User: What surface does this three-helix minibinder cover on its target, a PAS fold-4 domain-containing protein from Domibacillus?

Target sequence: MDYTYKENNQNINNNTIDYKNLIAGPNRFVFKFVKKDNDFIHTFIEGEFLEKLGLSPSHIIGKSLHEFLPENQANQKHKFYELAWNGVPVNYEGYINGFHYLASLTPVVINSKIIEVNSIAIDITEYRKNSMKIQ

Starting binder: SDEEQKEKLKKLFEDLIEFEEYTKKQLKDDYKESKEDDDSDDDDIKQLEKFIKLNKIRLEYLKDMLKGVENGDDFDEINKKYIEKYMKVVKN

Co-folded model of the target and the binder:
């Protein structure tokens, strides 16, 4: 029953990945950005993990990286954003407010053009703690 | 918990692989249509060829990341390997 219900909801839109199905859960958030002029503007961000990082959607949507991050962090992430906007999917790790996260950036191509980048950030704090203990 | 985090990361990469398989189908359909259309721009056809190459590399990358979660591999090493492959296509 739950499997059938989930598939029926997914049949509504076959033309784009629905990252909203990836939002559920306390350990991640989804975000999107587009290129405007020579910068990248966030158009969507949502997920419970965002609050743990001390970030708010109202301070990120409509903003570039430099408008809410320190310059060095913004410059570093901007390079990954440029790679994704040119069709190169990238992952990068970050650390904010005691949490390690993995961001995955995926370009969306429609009609031979990149129209946006879809992204997810996942809490990897426990994974990194175990990896560091082993190594 | 460690197992819970591992399962969430595996699910992420599984979902991304499914998305890239869908993108693969769309790119191949777009390419076929563009090759058959006399009015198609040569630059659009070249861009589609580039995206098809990138999509193929991206699927390999995501499968290695999924295996890396299972094996505890270093994500940074996987990223470095595939960034080099992507850049060869992007710079072409």
């Amino acid at each position: 029953m739950d499997y059938t219900y989930k598939e029926n909801n997914q049949n509504i839109n076959n033309n784009t990945i629905d990252y909203k199905n990836l939002i559920a859960g306390p350990n991640r958030f989804v975000f999107k950005f587009v290129k405007k002029d020579n910068d990248f503007i966030h158009t969507f961000i949502e997920g419970e993990f965002l609050e743990k990082l001390g970030l708010s959607p109202s301070h990120i949507i409509g903003k570039s990286l430099h408008e809410f991050l320190p310059e060095n962090q913004a410059n570093q992430k901007h390079k990954f954003y440029e790679l994704a906007w040119n069709g190169v999917p990238v992952n990068y790790e970050g650390y904010i407010n005691g949490f390690h996260y993995l961001a995955s950036l995926t370009p969306v191509v429609i009609n031979s053009k990149i129209i946006e980048v879809n992204s997810i950030a996942i809490d990897i704090t426990e994974y990194r703690k175990n990896s560091m203990k082993i190594q | 918990s460690d197992e819970e985090q591992k399962e969430k990361l595996k699910k992420l990469f599984e979902d991304l692989i499914e998305f890239e398989e869908y993108t693969k189908k769309q790119l191949k359909d777009d390419y076929k249509e563009s090759k058959e259309d006399d009015d198609s721009d040569d630059d659009d056809i070249k861009q589609l060829e580039k995206f098809i190459k990138l999509n193929k590399i991206r699927l390999e990358y995501l499968k290695d990341m999924l295996k890396g979660v299972e094996n505890g591999d270093d994500f940074d090493e996987i990223n470095k390997k595939y960034i080099e492959k992507y850049m060869k296509v992007v710079k072409n």

Advisor: The site is a face of beta strands, together with the loops and helical segments around it. Every structure and every statement about binding here comes from computation, with no experimental measurement behind it. Each trial alters the best design so far, the incumbent, and is compared with it.

User: What does N to R at position 79, in the binder's third helix, do?

Advisor: Predicted binding is reduced, so the starting design remains the incumbent. A small neutral amide becomes a long, positively charged side chain, but neither design settles into a reliable placement on the target, so no contact explains the result.

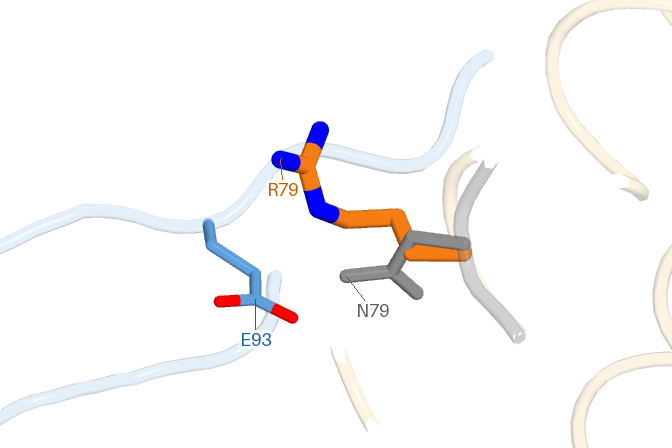
N to R at position 79 near target E93, with the old binder laid onto the new pose; in the close-ups the old side chain is gray, the new one orange and target residues blue. These views use one predicted model apiece and draw its polar contacts as dashes; the description keeps to bonds found in a majority of the models.

User: And Y to W at position 61, in the second helix?

Advisor: Predicted affinity falls, and the substitution is dropped. Tryptophan is the bulkier aromatic and lacks tyrosine's hydroxyl, but with the placement uncertain both before and after, neither difference can be blamed.

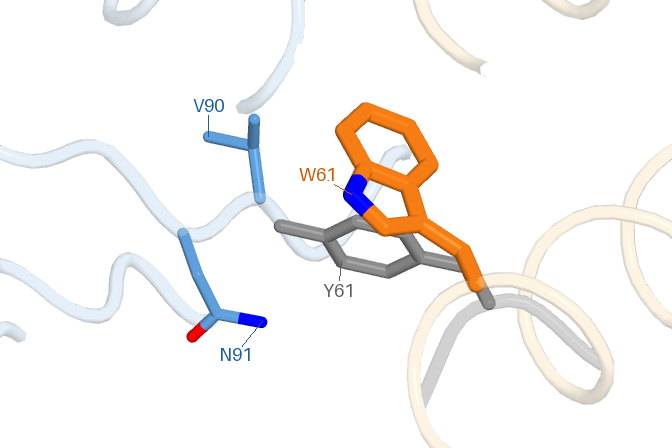
Y to W at position 61, with target V90 and N91.

User: What about N to S at position 79?

Advisor: This is expected to hurt, and N79 stays. Both a longer and a shorter side chain fare worse than asparagine in this background, though the binding arrangement is still too uncertain to say why.

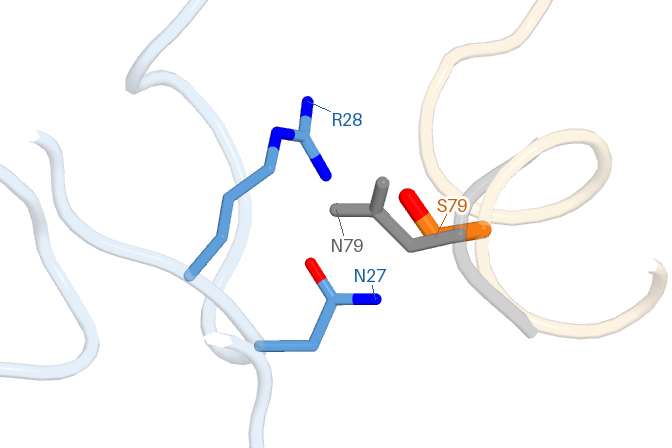
N to S at position 79 near target N27 and R28, with the old binder laid onto the new pose.

User: How does V to A at position 69, in the second helix, fare?

Advisor: Predicted binding is improved, and this becomes the incumbent. The binder now takes a definable position, with its A69 only grazing target Y127, too little contact to explain the gain. Alanine suits helices better than beta-branched valine and takes less room, either of which may help.

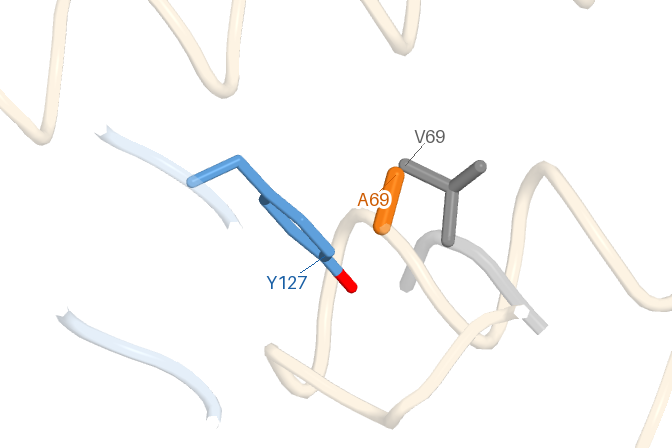
V to A at position 69, beside target Y127.

User: What happens with D to L at position 2, at the start of the first helix?

Advisor: Predicted affinity rises, and L2 is carried forward. The aspartate lies against target N130 and hydrogen-bonds to it. Leucine gives up that bond but rests on both N130 and Y127 of the target. Binder K6 also reaches Y127, while binder F51 leaves target G87. Covering the tyrosine ring with nonpolar carbon plausibly outweighs the lost bond.

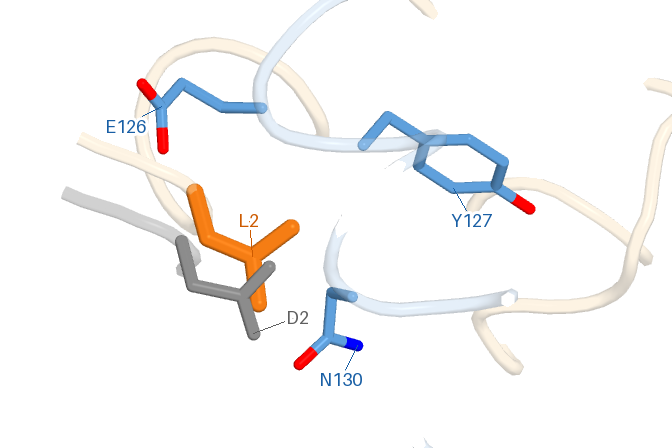
D to L at position 2, with target E126, Y127 and N130.

User: Suppose L to I at position 48, in the second helix, comes with F to Y at position 75, in the third?

Advisor: Together they are expected to hurt, so neither is kept. Binder L48 sits against target S112 and binder F75 against target Y127, whereas I48 only brushes S112 and Y75 only skims target E93, Y127 and R128. The hydrogen bond from binder R58 to target N91 also disappears. Both sites loosen, and the loss cannot be assigned to either substitution alone.

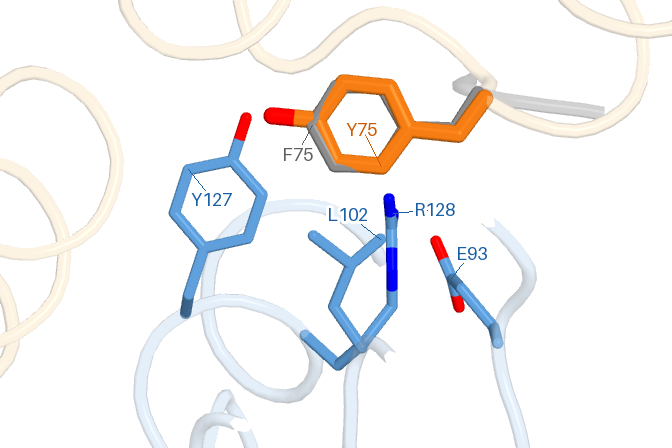
F to Y at position 75 among target E93, L102, Y127 and R128, with the old binder laid onto the new pose.

User: What does D to H at position 44, in the second helix, bring?

Advisor: Predicted binding is essentially unchanged, and D44 stays. Both side chains touch target S112 and hydrogen-bond to it. Histidine also leans on target N111, with no evident benefit.

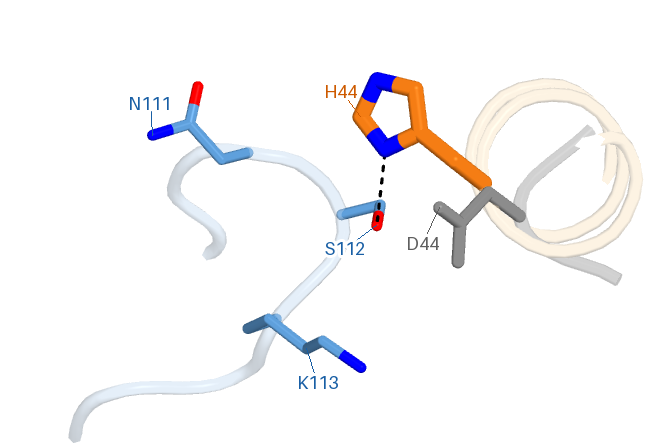
D to H at position 44, with target N111, S112 and K113.

User: And L to F at position 12, in the first helix?

Advisor: This is expected to help, and the F12 design becomes the incumbent. Leucine rests on I120 and I122, on the target's sheet; phenylalanine keeps those contacts and extends to target R28. Binder D15 gains a salt bridge with R28 and binder L16 meets I120, although binder F51 and L54 lose contact with target S112 and G87, respectively. The broader ring probably covers this hydrophobic patch more fully.

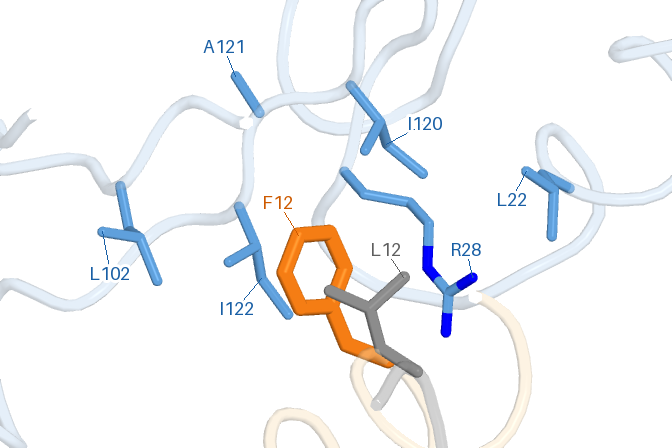
L to F at position 12, among target L22, R28, L102, I120, A121 and I122.

User: How about F to Y at position 51, in the second helix?

Advisor: Predicted affinity holds about level, so F51 remains. Either ring lies on target V109 and I114, and tyrosine also touches target G87. The shared ring seems to do the work, with the hydroxyl merely tolerated.

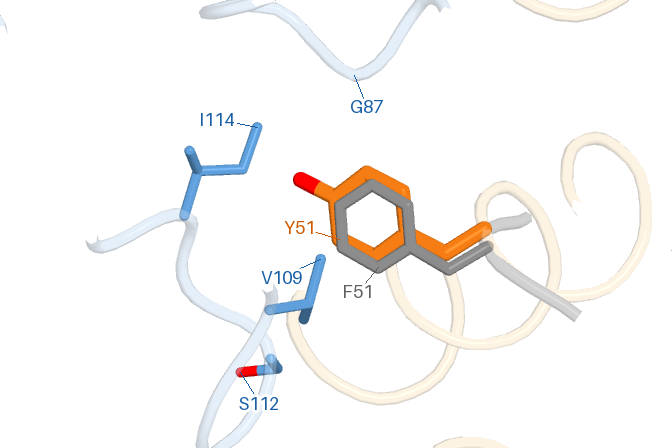
F to Y at position 51, with target G87, V109, S112 and I114.

User: What comes of pairing E to V at position 18 with L to V at position 27, both in the first helix?

Advisor: The pair leaves predicted binding much as it is and is not adopted. Binder E18 has no stable partner, and V18 only grazes target D18. Shortening binder L27 removes its contact with target V109, and binder R58 loses its hydrogen bond to target N91. These contacts may be minor, or the substitutions may offset each other.

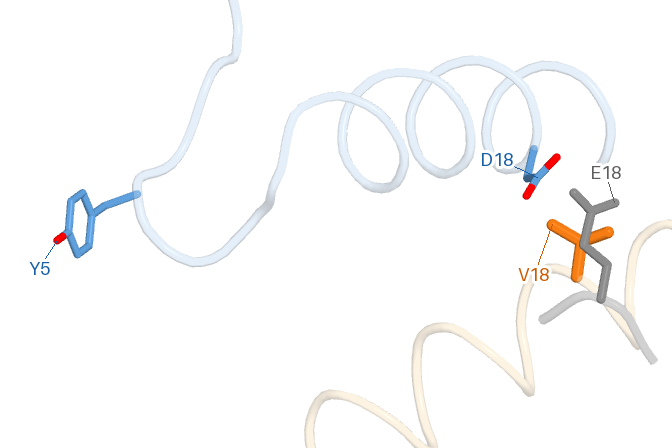
E to V at position 18, with target Y5 and D18.

User: What about R to F at position 58, in the second helix?

Advisor: Predicted binding is about the same, and R58 is retained. Arginine lies on target P89 and hydrogen-bonds to target N91, S104 and T106; phenylalanine keeps only the proline contact. Among other adjustments, binder L54 moves from P89 to target V88, and binder D74 trades an unfavorable approach to target E93 for a salt bridge with target R128. Such gains may compensate, or the hydrogen bonds may be worth little.

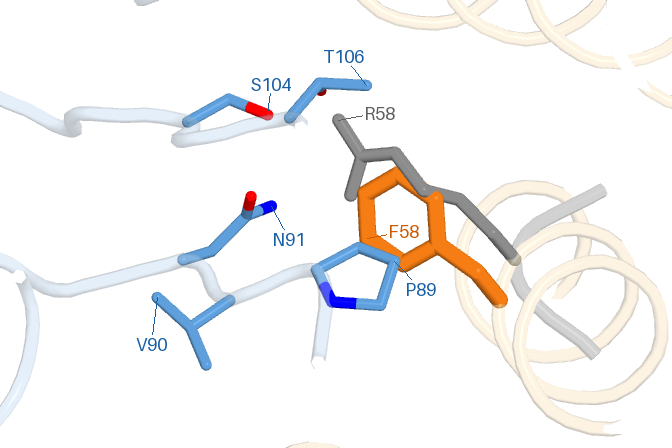
R to F at position 58, with target P89, V90, N91, S104 and T106.

User: And F to E at position 75?

Advisor: Predicted affinity falls sharply, so F75 stays. The ring's contact with target Y127 is gone, and glutamate forms a salt bridge with target R128 but sits near the like charge of target E93. The binder shifts: its L9 leaves target I122, its L54 leaves target P89, and its G68 loses a backbone hydrogen bond to Y127. The salt bridge apparently cannot make up for lost aromatic packing and charge repulsion.

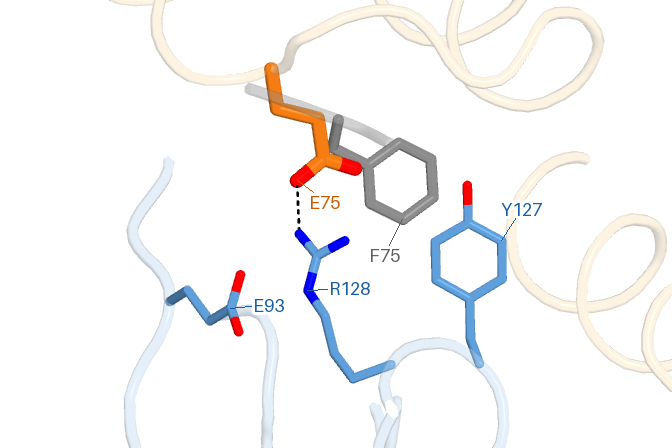
F to E at position 75, with target E93, Y127 and R128.

User: What does D to N at position 30, in the first helix, do?

Advisor: It makes no real difference to predicted binding and is set aside. Aspartate just brushes target V109 and N111, and asparagine has no lasting contact. Binder F51 gains target S112 while binder D15 loses target L22. The charge at this peripheral position seems unimportant.

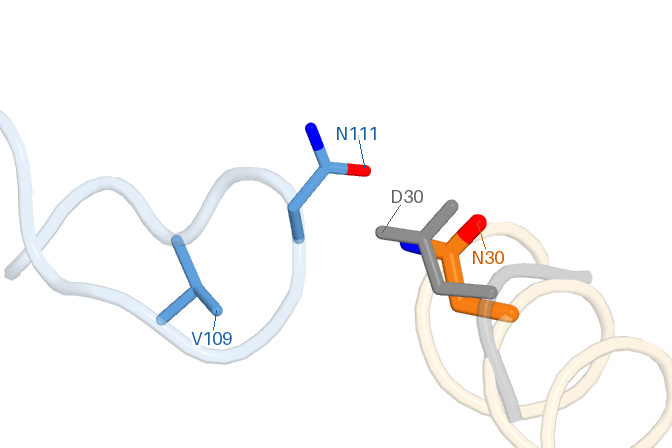
D to N at position 30, near target V109 and N111.

User: How does F to Y at position 12 turn out?

Advisor: Predicted binding is greatly reduced, and the incumbent keeps F12. Tyrosine still lies on target I120 and I122, but leaves target R28 and meets target S104, hydrogen-bonding to it. Binder R58 loses its own bond to S104 and binder L54 comes off target P89, though binder F51 and F75 gain contacts with target S112 and L102, respectively. The hydroxyl may pull the ring out of position and compete with R58. Losing that arginine's bond is unlikely to be the whole reason, since R58 can be replaced without a net penalty.

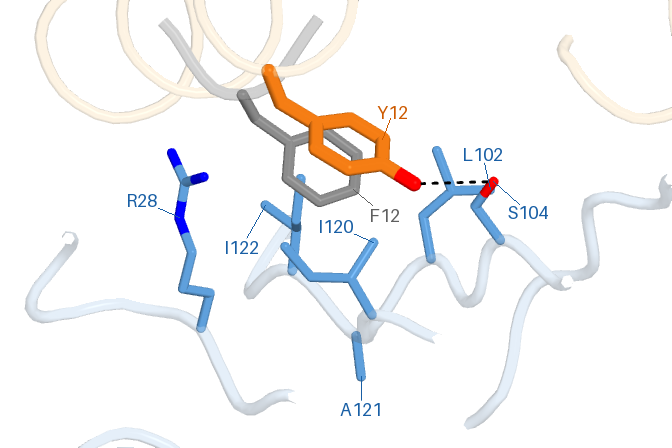
F to Y at position 12, among target R28, L102, S104, I120, A121 and I122.

User: What about Q to S at position 47, in the second helix?

Advisor: Predicted affinity scarcely moves, and Q47 stays. Long or short, the polar side chain only skims target S112, so there is probably little to gain or lose.

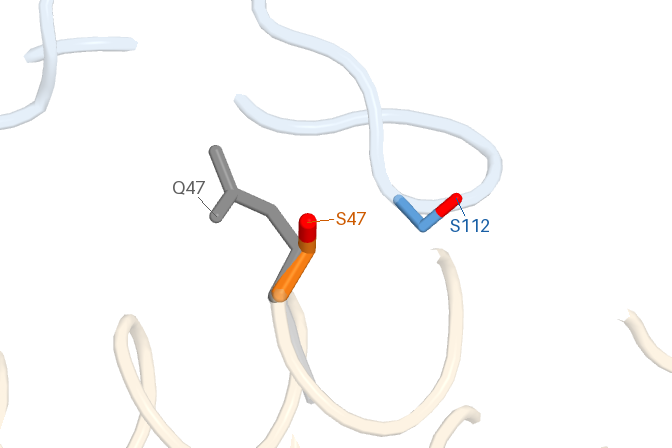
Q to S at position 47, beside target S112.

User: And Y to M at position 22, in the first helix?

Advisor: Predicted binding is effectively unchanged, so Y22 remains. Tyrosine touches target I17 and hydrogen-bonds to the backbone of target N15, while methionine finds no steady partner. Binder Q5 gains a hydrogen bond to the backbone of target D123. Either that compensates, or the tyrosine's contacts contribute little.

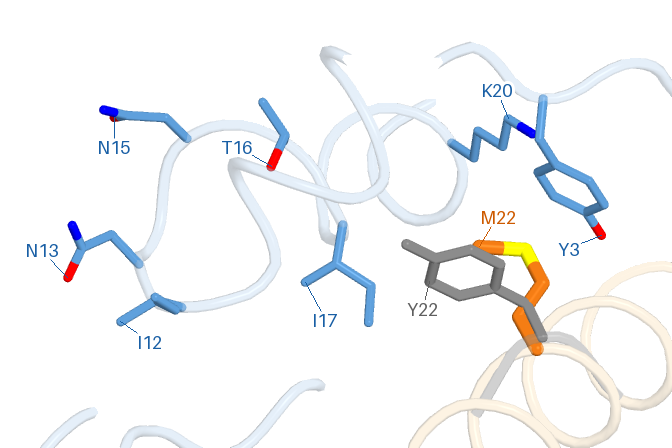
Y to M at position 22, with target Y3, I12, N13, N15, T16, I17 and K20.

User: What happens when F to Y at position 19 is combined with E to N at position 20, in the first helix?

Advisor: Predicted affinity rises markedly, and both enter the incumbent. Binder F19 rests on target Y19; the new tyrosine instead lies against target L22 and T106 and hydrogen-bonds to target N118. Binder E20 grazes T106, whereas N20 has no steady contact. Binder L16 moves from target I120 to S104, and binder Y22 now touches and hydrogen-bonds to target D18. Hydrogen bonds from binder D44 to target S112 and from binder R58 to target N91 are lost. A ring that both packs and finds a partner for its hydroxyl is an attractive explanation, but removing the glutamate's charge could also matter, and neither substitution is tested alone.

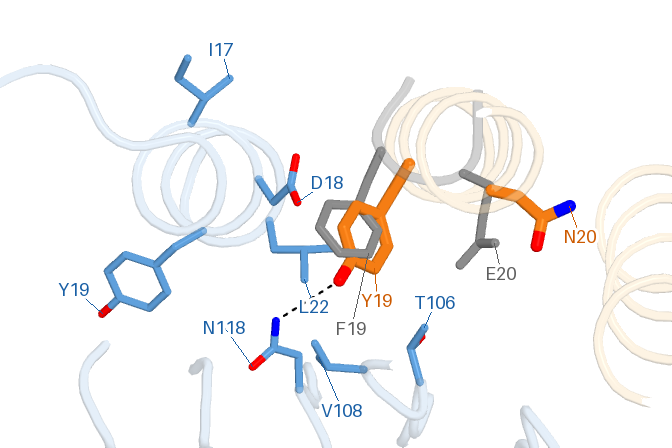
F to Y at position 19 and E to N at position 20, with target I17, D18, Y19, L22, T106, V108 and N118.

User: How about D to E at position 44?

Advisor: Predicted binding stays about level, and D44 is kept. Aspartate now touches target S112 and forms a salt bridge with target K113; the longer glutamate only brushes S112, and binder Y22 packs less closely with target D18. With histidine also tolerated earlier, this loop-facing position appears permissive.

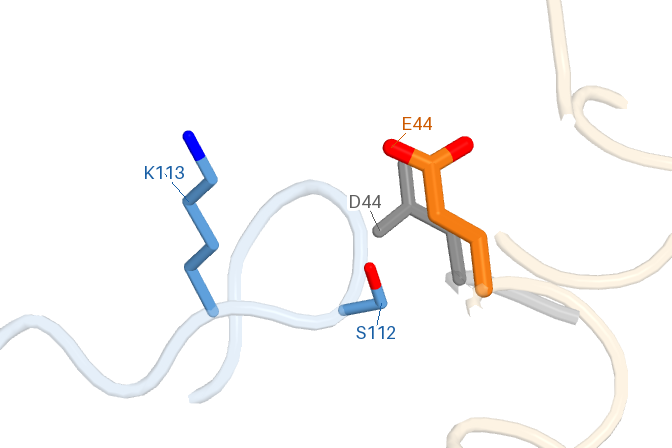
D to E at position 44, with target S112 and K113.

User: And Q to R at position 5, in the first helix?

Advisor: This is expected to hurt badly, so Q5 stays. Glutamine lies against target E126 and Y127. With arginine the binder adopts a different pose, in which R5 contacts target E46 and forms a salt bridge with it. That bridge belongs to a poorer arrangement, and the contacts do not show why the original one is abandoned.

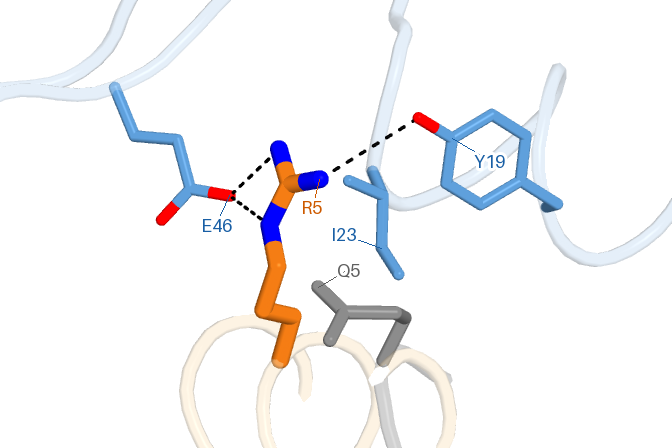
Q to R at position 5 near target Y19, I23 and E46, with the old binder laid onto the new pose.

User: Which design is best overall?

Advisor: The incumbent, which carries D to L at position 2, L to F at position 12, F to Y at position 19, E to N at position 20 and V to A at position 69. Its predicted binding is greatly improved over the start, and its interface is modelled with confidence.

Final binder: SLEEQKEKLKKFFEDLIEYNEYTKKQLKDDYKESKEDDDSDDDDIKQLEKFIKLNKIRLEYLKDMLKGAENGDDFDEINKKYIEKYMKVVKN

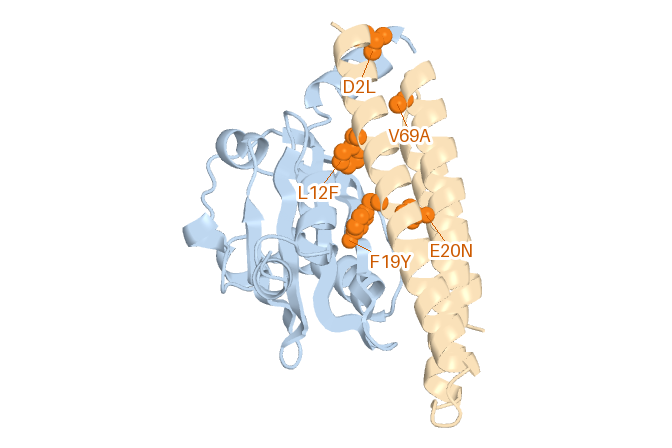
The whole final complex, with the target pale blue, the binder pale orange and the side chains that differ from the start as orange spheres.

User: So what does this target want from a binder?

Advisor: The predictions favor nonpolar cover for the target's sheet and its Y127. On the sheet, binder position 12 does best with phenylalanine over target R28, I120 and I122, flanked by binder L9 and the salt bridge from binder D15 to R28. Around target Y127 and N130, the favored binder residues are leucine at 2, glutamine at 5, alanine at 69 and phenylalanine at 75. Tyrosine at binder position 19, reaching target N118, is favored together with asparagine at 20.

The binder's second helix supplies an aromatic ring at 51 over target V109 and I114, and either arginine or phenylalanine at 58 over target P89. Binder positions 30, 44 and 47 tolerate the polar alternatives tried.

The predictions argue against tyrosine at 12, glutamate at 75 and arginine at 5. Each makes a new hydrogen bond or salt bridge yet greatly lowers predicted affinity, so a polar contact is worth adding only if the surrounding packing and the pose survive.